# Mutating a nanobody against an N-acetylmuramoyl-L-alanine amidase

The site considered here, on an N-acetylmuramoyl-L-alanine amidase from the Terrabacteria group, posed a mixed chemical problem. Acidic side chains and histidines lay among aromatic rings and stretches of loop backbone, so a binder had to accommodate charged, polar and nonpolar groups close together. All structures and binding effects described here were inferred by computation rather than observed.

Target sequence: MIQIETKIMTRNDCYKAGRTMTPRGITIHSTAEPGKGARVWYDLWNRPASEQNGREVCVHAFMDDEVVMQYLPWNHRGWHAGGRDNDDHIGIEICEPAGIEYCGEFDLHLYNPARFQPYFDKVYADAVELCVRLIREFPTIEVDEIVSHDEGWRRGTASAHHDPEHWWHHHGRDMNDFRAAVRKALEEGR

Starting nanobody (VHH): QVQLQESGGGLVQPGGSLRLSCAASGSISNLQSLGWYRQDPGKGRELVALIVKSGRTKYAGSVKGRFTISRDNAKNTVYLEMSSLKPEDTAVYYCNAVKRVYIRHWTKFWGQGTQVTVSS

Co-folded model of the target and the binder:
Amino acid sequence: MIQIETKIMTRNDCYKAGRTMTPRGITIHSTAEPGKGARVWYDLWNRPASEQNGREVCVHAFMDDEVVMQYLPWNHRGWHAGGRDNDDHIGIEICEPAGIEYCGEFDLHLYNPARFQPYFDKVYADAVELCVRLIREFPTIEVDEIVSHDEGWRRGTASAHHDPEHWWHHHGRDMNDFRAAVRKALEEGR
Amino acid sequence: QVQLQESGGGLVQPGGSLRLSCAASGSISNLQSLGWYRQDPGKGRELVALIVKSGRTKYAGSVKGRFTISRDNAKNTVYLEMSSLKPEDTAVYYCNAVKRVYIRHWTKFWGQGTQVTVSS
Repeated sequence: MIQIETKIMTRNDCYKAGRTMTPRGITIHSTAEPGKGARVWYDLWNRPASEQNGREVCVHAFMDDEVVMQYLPWNHRGWHAGGRDNDDHIGIEICEPAGIEYCGEFDLHLYNPARFQPYFDKVYADAVELCVRLIREFPTIEVDEIVSHDEGWRRGTASAHHDPEHWWHHHGRDMNDFRAAVRKALEEGR
Repeated sequence: QVQLQESGGGLVQPGGSLRLSCAASGSISNLQSLGWYRQDPGKGRELVALIVKSGRTKYAGSVKGRFTISRDNAKNTVYLEMSSLKPEDTAVYYCNAVKRVYIRHWTKFWGQGTQVTVSS
């Protein structure tokens, strides 16, 4: 059973913009910031753009292997996709465990999937459970609209990023598997 | 903005040694990676050696055991110690750095290159 804690980023310019939306999809991101757990992002992003080098970002939740931190109301338009998916997608950031190392854009240095497999298994399962809960709260969300940031880019509705597939593929899971797991959990009454 | 300047290239006989240096215009301690690439005329740049923020290193197979990458954060400098040089090591060597700018955004920086020629 996932633990969802709510701590709304009221100083963030996205929140202050006050735009609501009807959720129709979910975009799954990965932070590419290894070692920063879900809780640290409050202090990093709960600031106006003028205090974060002009960055205009806000996502509905960050999650790690212990907690889901909700930082924006689910029906508030977020600033996470860099494109049209902001208009109707809930954005979820998967935090990355300490020890993952990058040597370039979405390029991992000597990645060892066995080292991170327990973390991956936990966040993957918890992200499935979170998506099921969100669909039940917002039946307007379609499972076919649960996409990665990379899938959003490839269809022209998000900016050019390759997360979370850049590390998830080392664990033998893709977004088709993820959507199938969500459908199965919904059918089982979870 | 990181500016990179290589030095230490030159002409050396087979079996010889060289030390390449790459001076950065700012702190290197928080850069995601630093590395050396080399390029033959008419070909793309190939990785020679890479060192990431944690200190873990990676080498091309053709140089493993002969070349050593290192960094000196206090001097903002990265080095390539080359030994047992062979004619096939002849190339322009480029210093490379990768900087994390913000969530999911990286910027790459390149030096201008330094020529290494291994010839009798």

Residues are numbered sequentially along each chain, not by an antibody scheme. Each candidate was made from the best design so far and compared with it.

## Tyr102Phe

Tyr102Phe brought essentially no change in predicted binding. At this CDR3 position, both tyrosine and phenylalanine packed against the target's Arg55, suggesting that the hydroxyl added little. The starting design was retained.

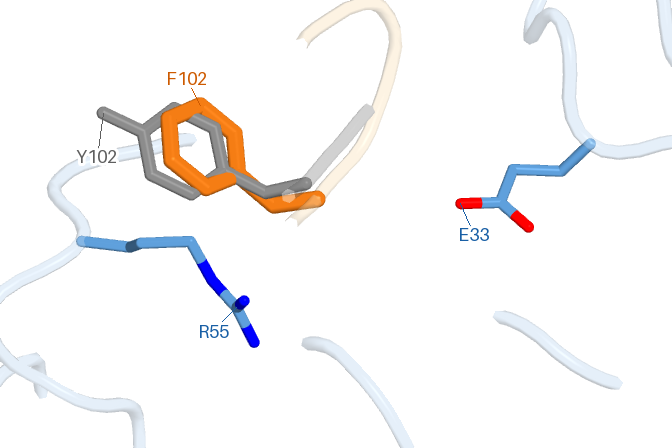
Tyr102Phe near the target's Glu33 and Arg55, with the old side chain in gray, the new one in orange and target residues in blue. These views use one predicted model apiece and draw its polar contacts as dashes; only those that persist from model to model count as bonds in the text.

## Leu50Ile

When introduced into CDR2, Leu50Ile improved predicted binding. Leucine had packed against the target's Cys103, whereas isoleucine also reached His109. Moving the branch closer to the backbone probably fitted this surface better while keeping the side chain nonpolar. Ile50 was carried forward.

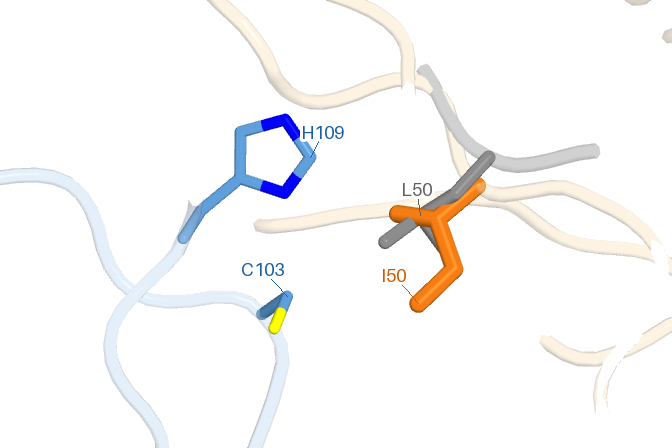
Leu50Ile beside the target's Cys103 and His109.

## Arg56Pro

Introducing Arg56Pro produced a steep decline in predicted binding. In CDR2, arginine had formed a salt bridge with the target's Glu101, hydrogen-bonded through its own backbone to His109, and both packed against Leu110 and bonded to its backbone. Proline has neither a charge nor an amide hydrogen, so it probably could not sustain this network, although no reliable model of the complex emerged. Arg56 was kept.

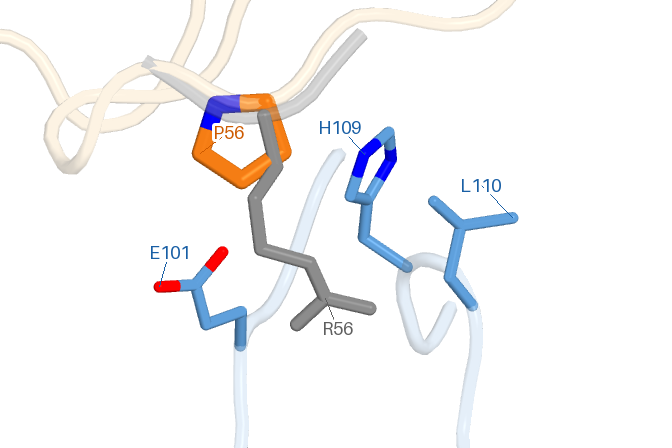
Arg56Pro with the target's Glu101, His109 and Leu110.

## Tyr102Phe with Ile50 present

Here Tyr102Phe kept predicted binding about steady. Either ring again rested against the target's Arg55, and the binder retained its tyrosine.

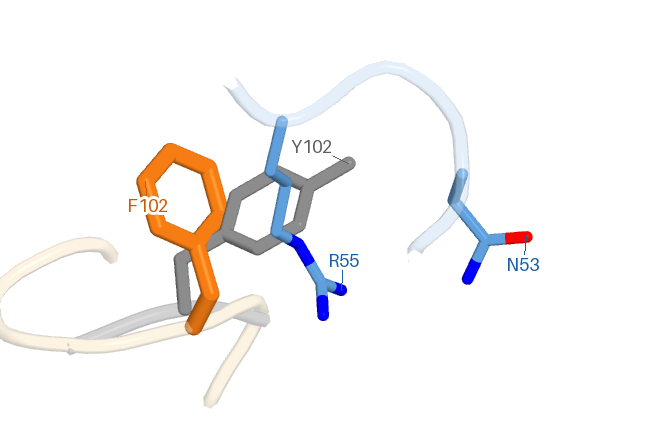
Tyr102Phe near the target's Asn53 and Arg55.

## Ser33Gly

With Ser33Gly, the modelled interaction was severely undermined. This CDR1 serine had packed against the target's Cys103 and hydrogen-bonded to its backbone, while glycine only grazed Cys103 and the target's Tyr102. CDR2 contacts also shifted, with Val52 and Arg56 losing links to the target's His109. The small polar side chain seemed to hold the binder in register with this loop, and it was retained.

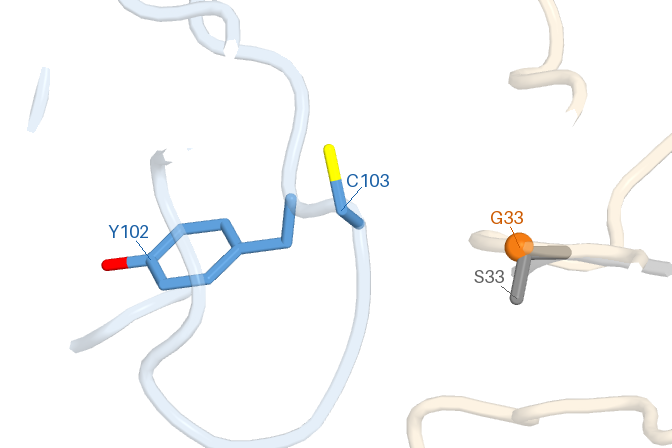
Ser33Gly beside the target's Tyr102 and Cys103.

## Arg104Met

Arg104Met gave a much worse predicted binder. This CDR3 arginine had formed salt bridges with the target's Glu93 and Asp163, hydrogen-bonded to the Ser30 backbone, and packed against Phe106 and His161. The mutant could not be placed with confidence, but a long neutral side chain presumably could not replace a cation among these acids. The mutation was discarded.

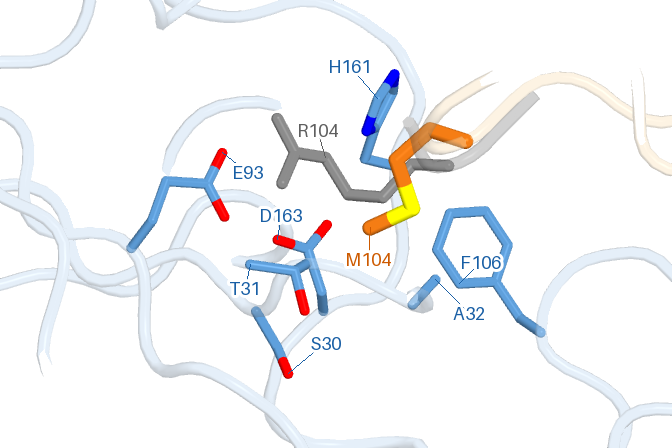
Arg104Met among the target's Ser30, Glu93, Phe106, His161 and Asp163.

## Tyr102Ile + Arg104Pro

When introduced together, Tyr102Ile + Arg104Pro greatly impaired predicted binding and left no dependable binding geometry. The pair removed both the ring that had lain against the target's Arg55 and the charge that had paired with Glu93 and Asp163. Losing the arginine could have sufficed, given the methionine result, but the two effects were not separable. Neither mutation was kept.

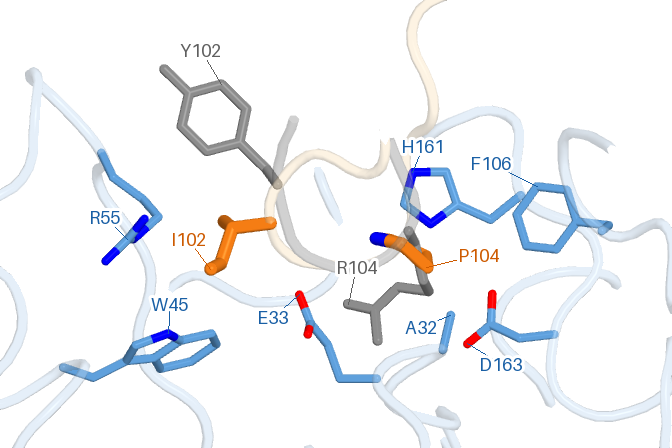
Tyr102Ile + Arg104Pro near the target's Arg55, Phe106, His161 and Asp163.

## Ile50Gln

Introducing Ile50Gln led to a decline in predicted binding. Glutamine still packed against the target's Cys103 and exchanged packing on His109 for a hydrogen bond. However, the binder's Arg56 lost its bond to His109 and its packing on Leu110, and Trp106 left the target's Phe106. The new hydrogen bond apparently did not repay these disturbances, and Ile50 stayed.

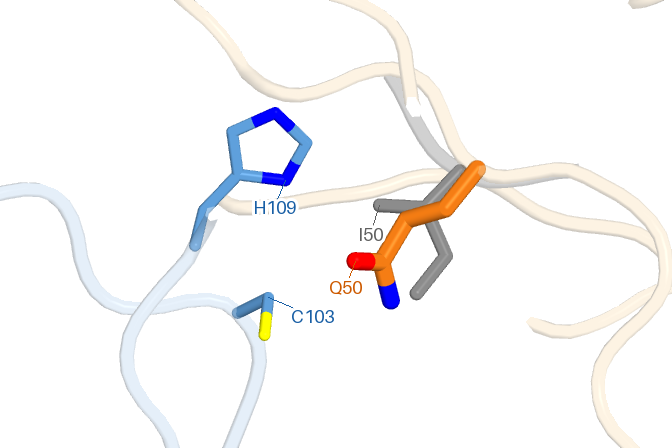
Ile50Gln beside the target's Cys103 and His109.

## Gln32Met + Arg104Thr

Here Gln32Met + Arg104Thr sharply lowered predicted binding. In CDR1, methionine preserved glutamine's packing on the target's Tyr102 but lost the hydrogen bond to its backbone. Threonine touched only His161, leaving the target's Glu93 and Asp163 without their cationic partner, and the binder's Trp106 lost contact with Ala32 and Phe106. The result matched the other replacements of Arg104, though Met32 may have contributed. The pair was discarded.

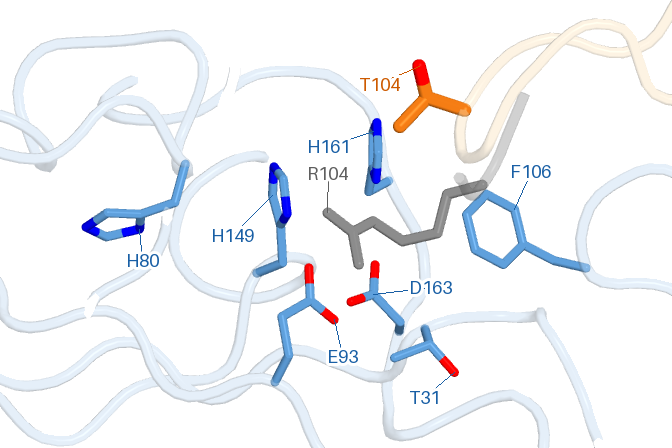
Arg104Thr among the target's Glu93, Phe106, His161 and Asp163.

## Arg56Lys

With Arg56Lys, the modelled interaction was greatly weakened. Lysine kept the salt bridge to the target's Glu101 and, like arginine, lay near the similarly charged Arg115. It lost the contacts with His109 and Leu110, however, and the binder's Ile50 and Val52 no longer packed on His109. Charge alone thus appeared insufficient, perhaps because arginine's broad guanidinium group can engage several partners at once. Arg56 remained.

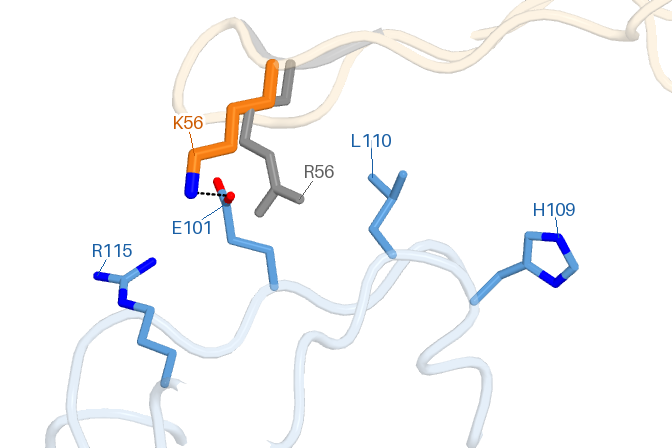
Arg56Lys with the target's Glu101, His109, Leu110 and Arg115.

## Thr57Pro + His105Glu

Thr57Pro + His105Glu yielded a better predicted binder. Proline in CDR2, like threonine before it, only brushed the target's His109 and Leu110. In CDR3, histidine had packed on the target's His161, whereas glutamate made marginal contact with Arg55. The binder's Ile50 also lost contact with His109, and Arg104 with Asp163, so the contacts did not explain the gain. A stiffer CDR2 or attraction to Arg55 might have helped, but neither mutation was tested alone. Both were carried forward.

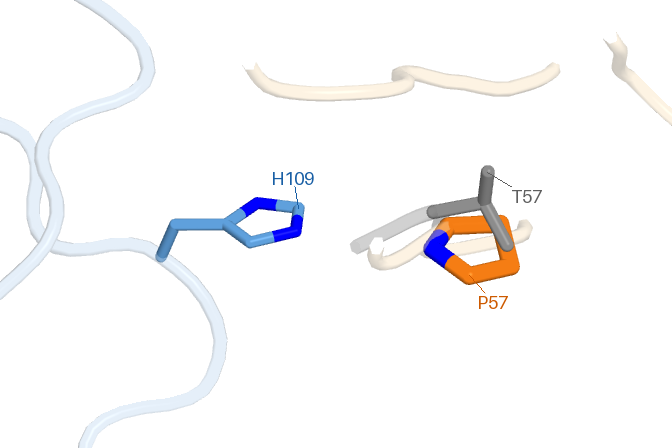
Thr57Pro near the target's His109.

## Tyr102Phe with Ile50, Pro57 and Glu105 present

When introduced into this design, Tyr102Phe improved predicted binding. Tyrosine had hydrogen-bonded to the target's Trp45 and packed on Arg55. Phenylalanine gave up that bond but packed on both Arg55 and Val57. The binder's Arg104 regained its salt bridge with Asp163 and Lys58 reached His109, although Ile103 and Trp106 each lost a contact. Since this mutation had earlier been neutral, its benefit probably depended on how the altered loops seated the ring. Phe102 was adopted.

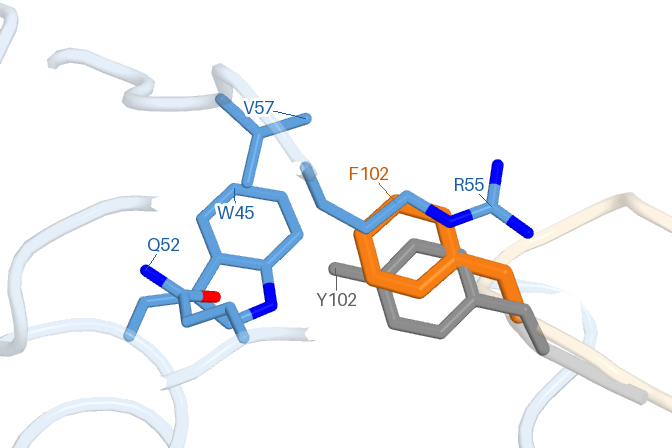
Tyr102Phe among the target's Trp45, Gln52, Arg55 and Val57.

## Trp106Leu

Introducing Trp106Leu caused a decline in predicted binding. This CDR3 tryptophan had spanned the target's Ala32, Tyr102, Glu105 and Phe106, while leucine touched only Gly104 and Glu105. The smaller side chain probably surrendered packing without offering anything in exchange, and Trp106 was kept.

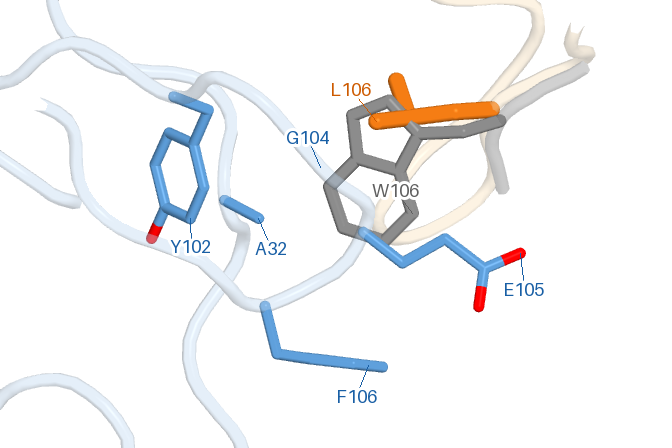
Trp106Leu against the target's Ala32, Tyr102, Gly104, Glu105 and Phe106.

## Trp106Asp

Here Trp106Asp left predicted binding about level. Aspartate also gave up the broad packing, but it lay against the target's Glu105 and formed hydrogen bonds involving the backbone of each residue. The binder's Arg100 gained bonds to the backbone of the target's Gly104 and Glu105 while losing its packing on Glu33, and Arg104 lost its salt bridge to Asp163. The new hydrogen bonds may have supplied the compensation that leucine lacked. With no net gain, Trp106 stayed.

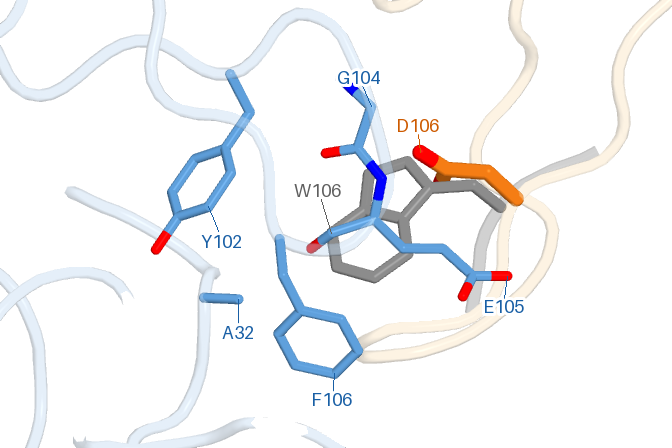
Trp106Asp against the target's Ala32, Tyr102, Gly104, Glu105 and Phe106.

## Arg100Lys

With Arg100Lys, the modelled interaction was reinforced. Both residues at this CDR3 position hydrogen-bonded to the backbone of the target's Ala32, but lysine formed a salt bridge with Glu33 where arginine had only packed. Arginine had made that bridge in the starting design, so lysine probably just suited the geometry of the altered loop better. Lys100 was adopted.

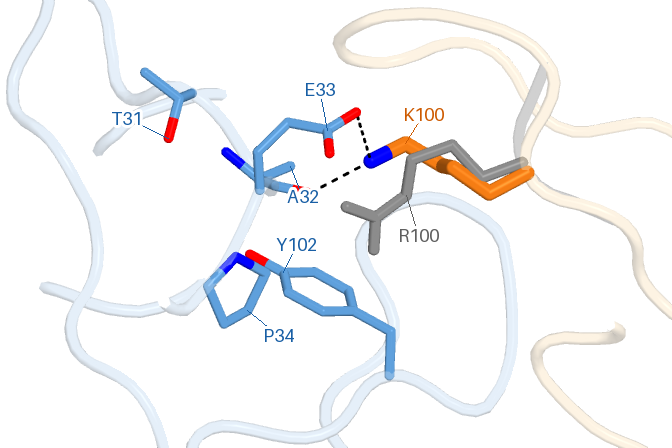
Arg100Lys near the target's Thr31, Ala32, Glu33, Pro34 and Tyr102.

## What the target wanted from a binder

The best design overall carried Leu50Ile + Thr57Pro + Arg100Lys + Tyr102Phe + His105Glu. It was predicted to bind far better than the starting nanobody, and its interface was modelled with confidence.

Final sequence: QVQLQESGGGLVQPGGSLRLSCAASGSISNLQSLGWYRQDPGKGRELVAIIVKSGRPKYAGSVKGRFTISRDNAKNTVYLEMSSLKPEDTAVYYCNAVKKVFIREWTKFWGQGTQVTVSS

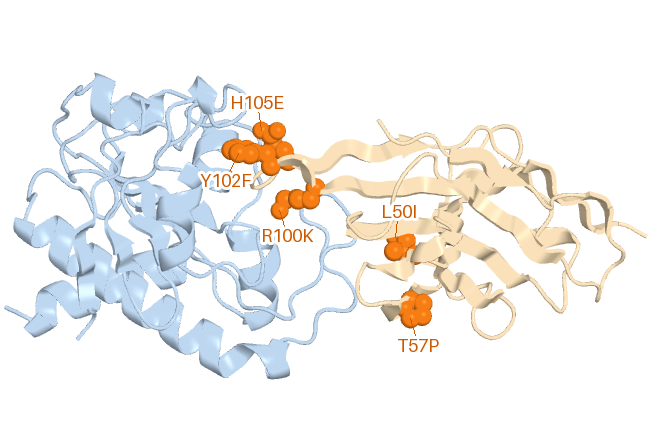
The final complex, with the target in pale blue, the binder in pale orange and the side chains that differ from the start as orange spheres.

The predictions favored a binder anchored by two arginines: Arg104 between the target's Glu93 and Asp163, and Arg56 spanning Glu101, His109 and Leu110. Against the target's Cys103, they favored a small hydrogen-bonding serine at position 33 and a branched, nonpolar isoleucine at 50.

Elsewhere in CDR3, they favored lysine at 100 facing the target's Glu33 and, in the later background, phenylalanine at 102, which finally packed on Trp45, Arg55 and Val57. The binder's Ile103, never varied, lay against Thr31, Trp41 and Trp45. Pro57 and Glu105 were supported only as a pair, with the glutamate bridging to the target's Arg55 in the final model. Position 106 accepted either tryptophan's broad packing or aspartate's hydrogen bonding.

The changes to avoid, according to the predictions, were glycine at 33, glutamine at 50, leucine at 106, neutral residues at 104, and replacement of Arg56, even by lysine.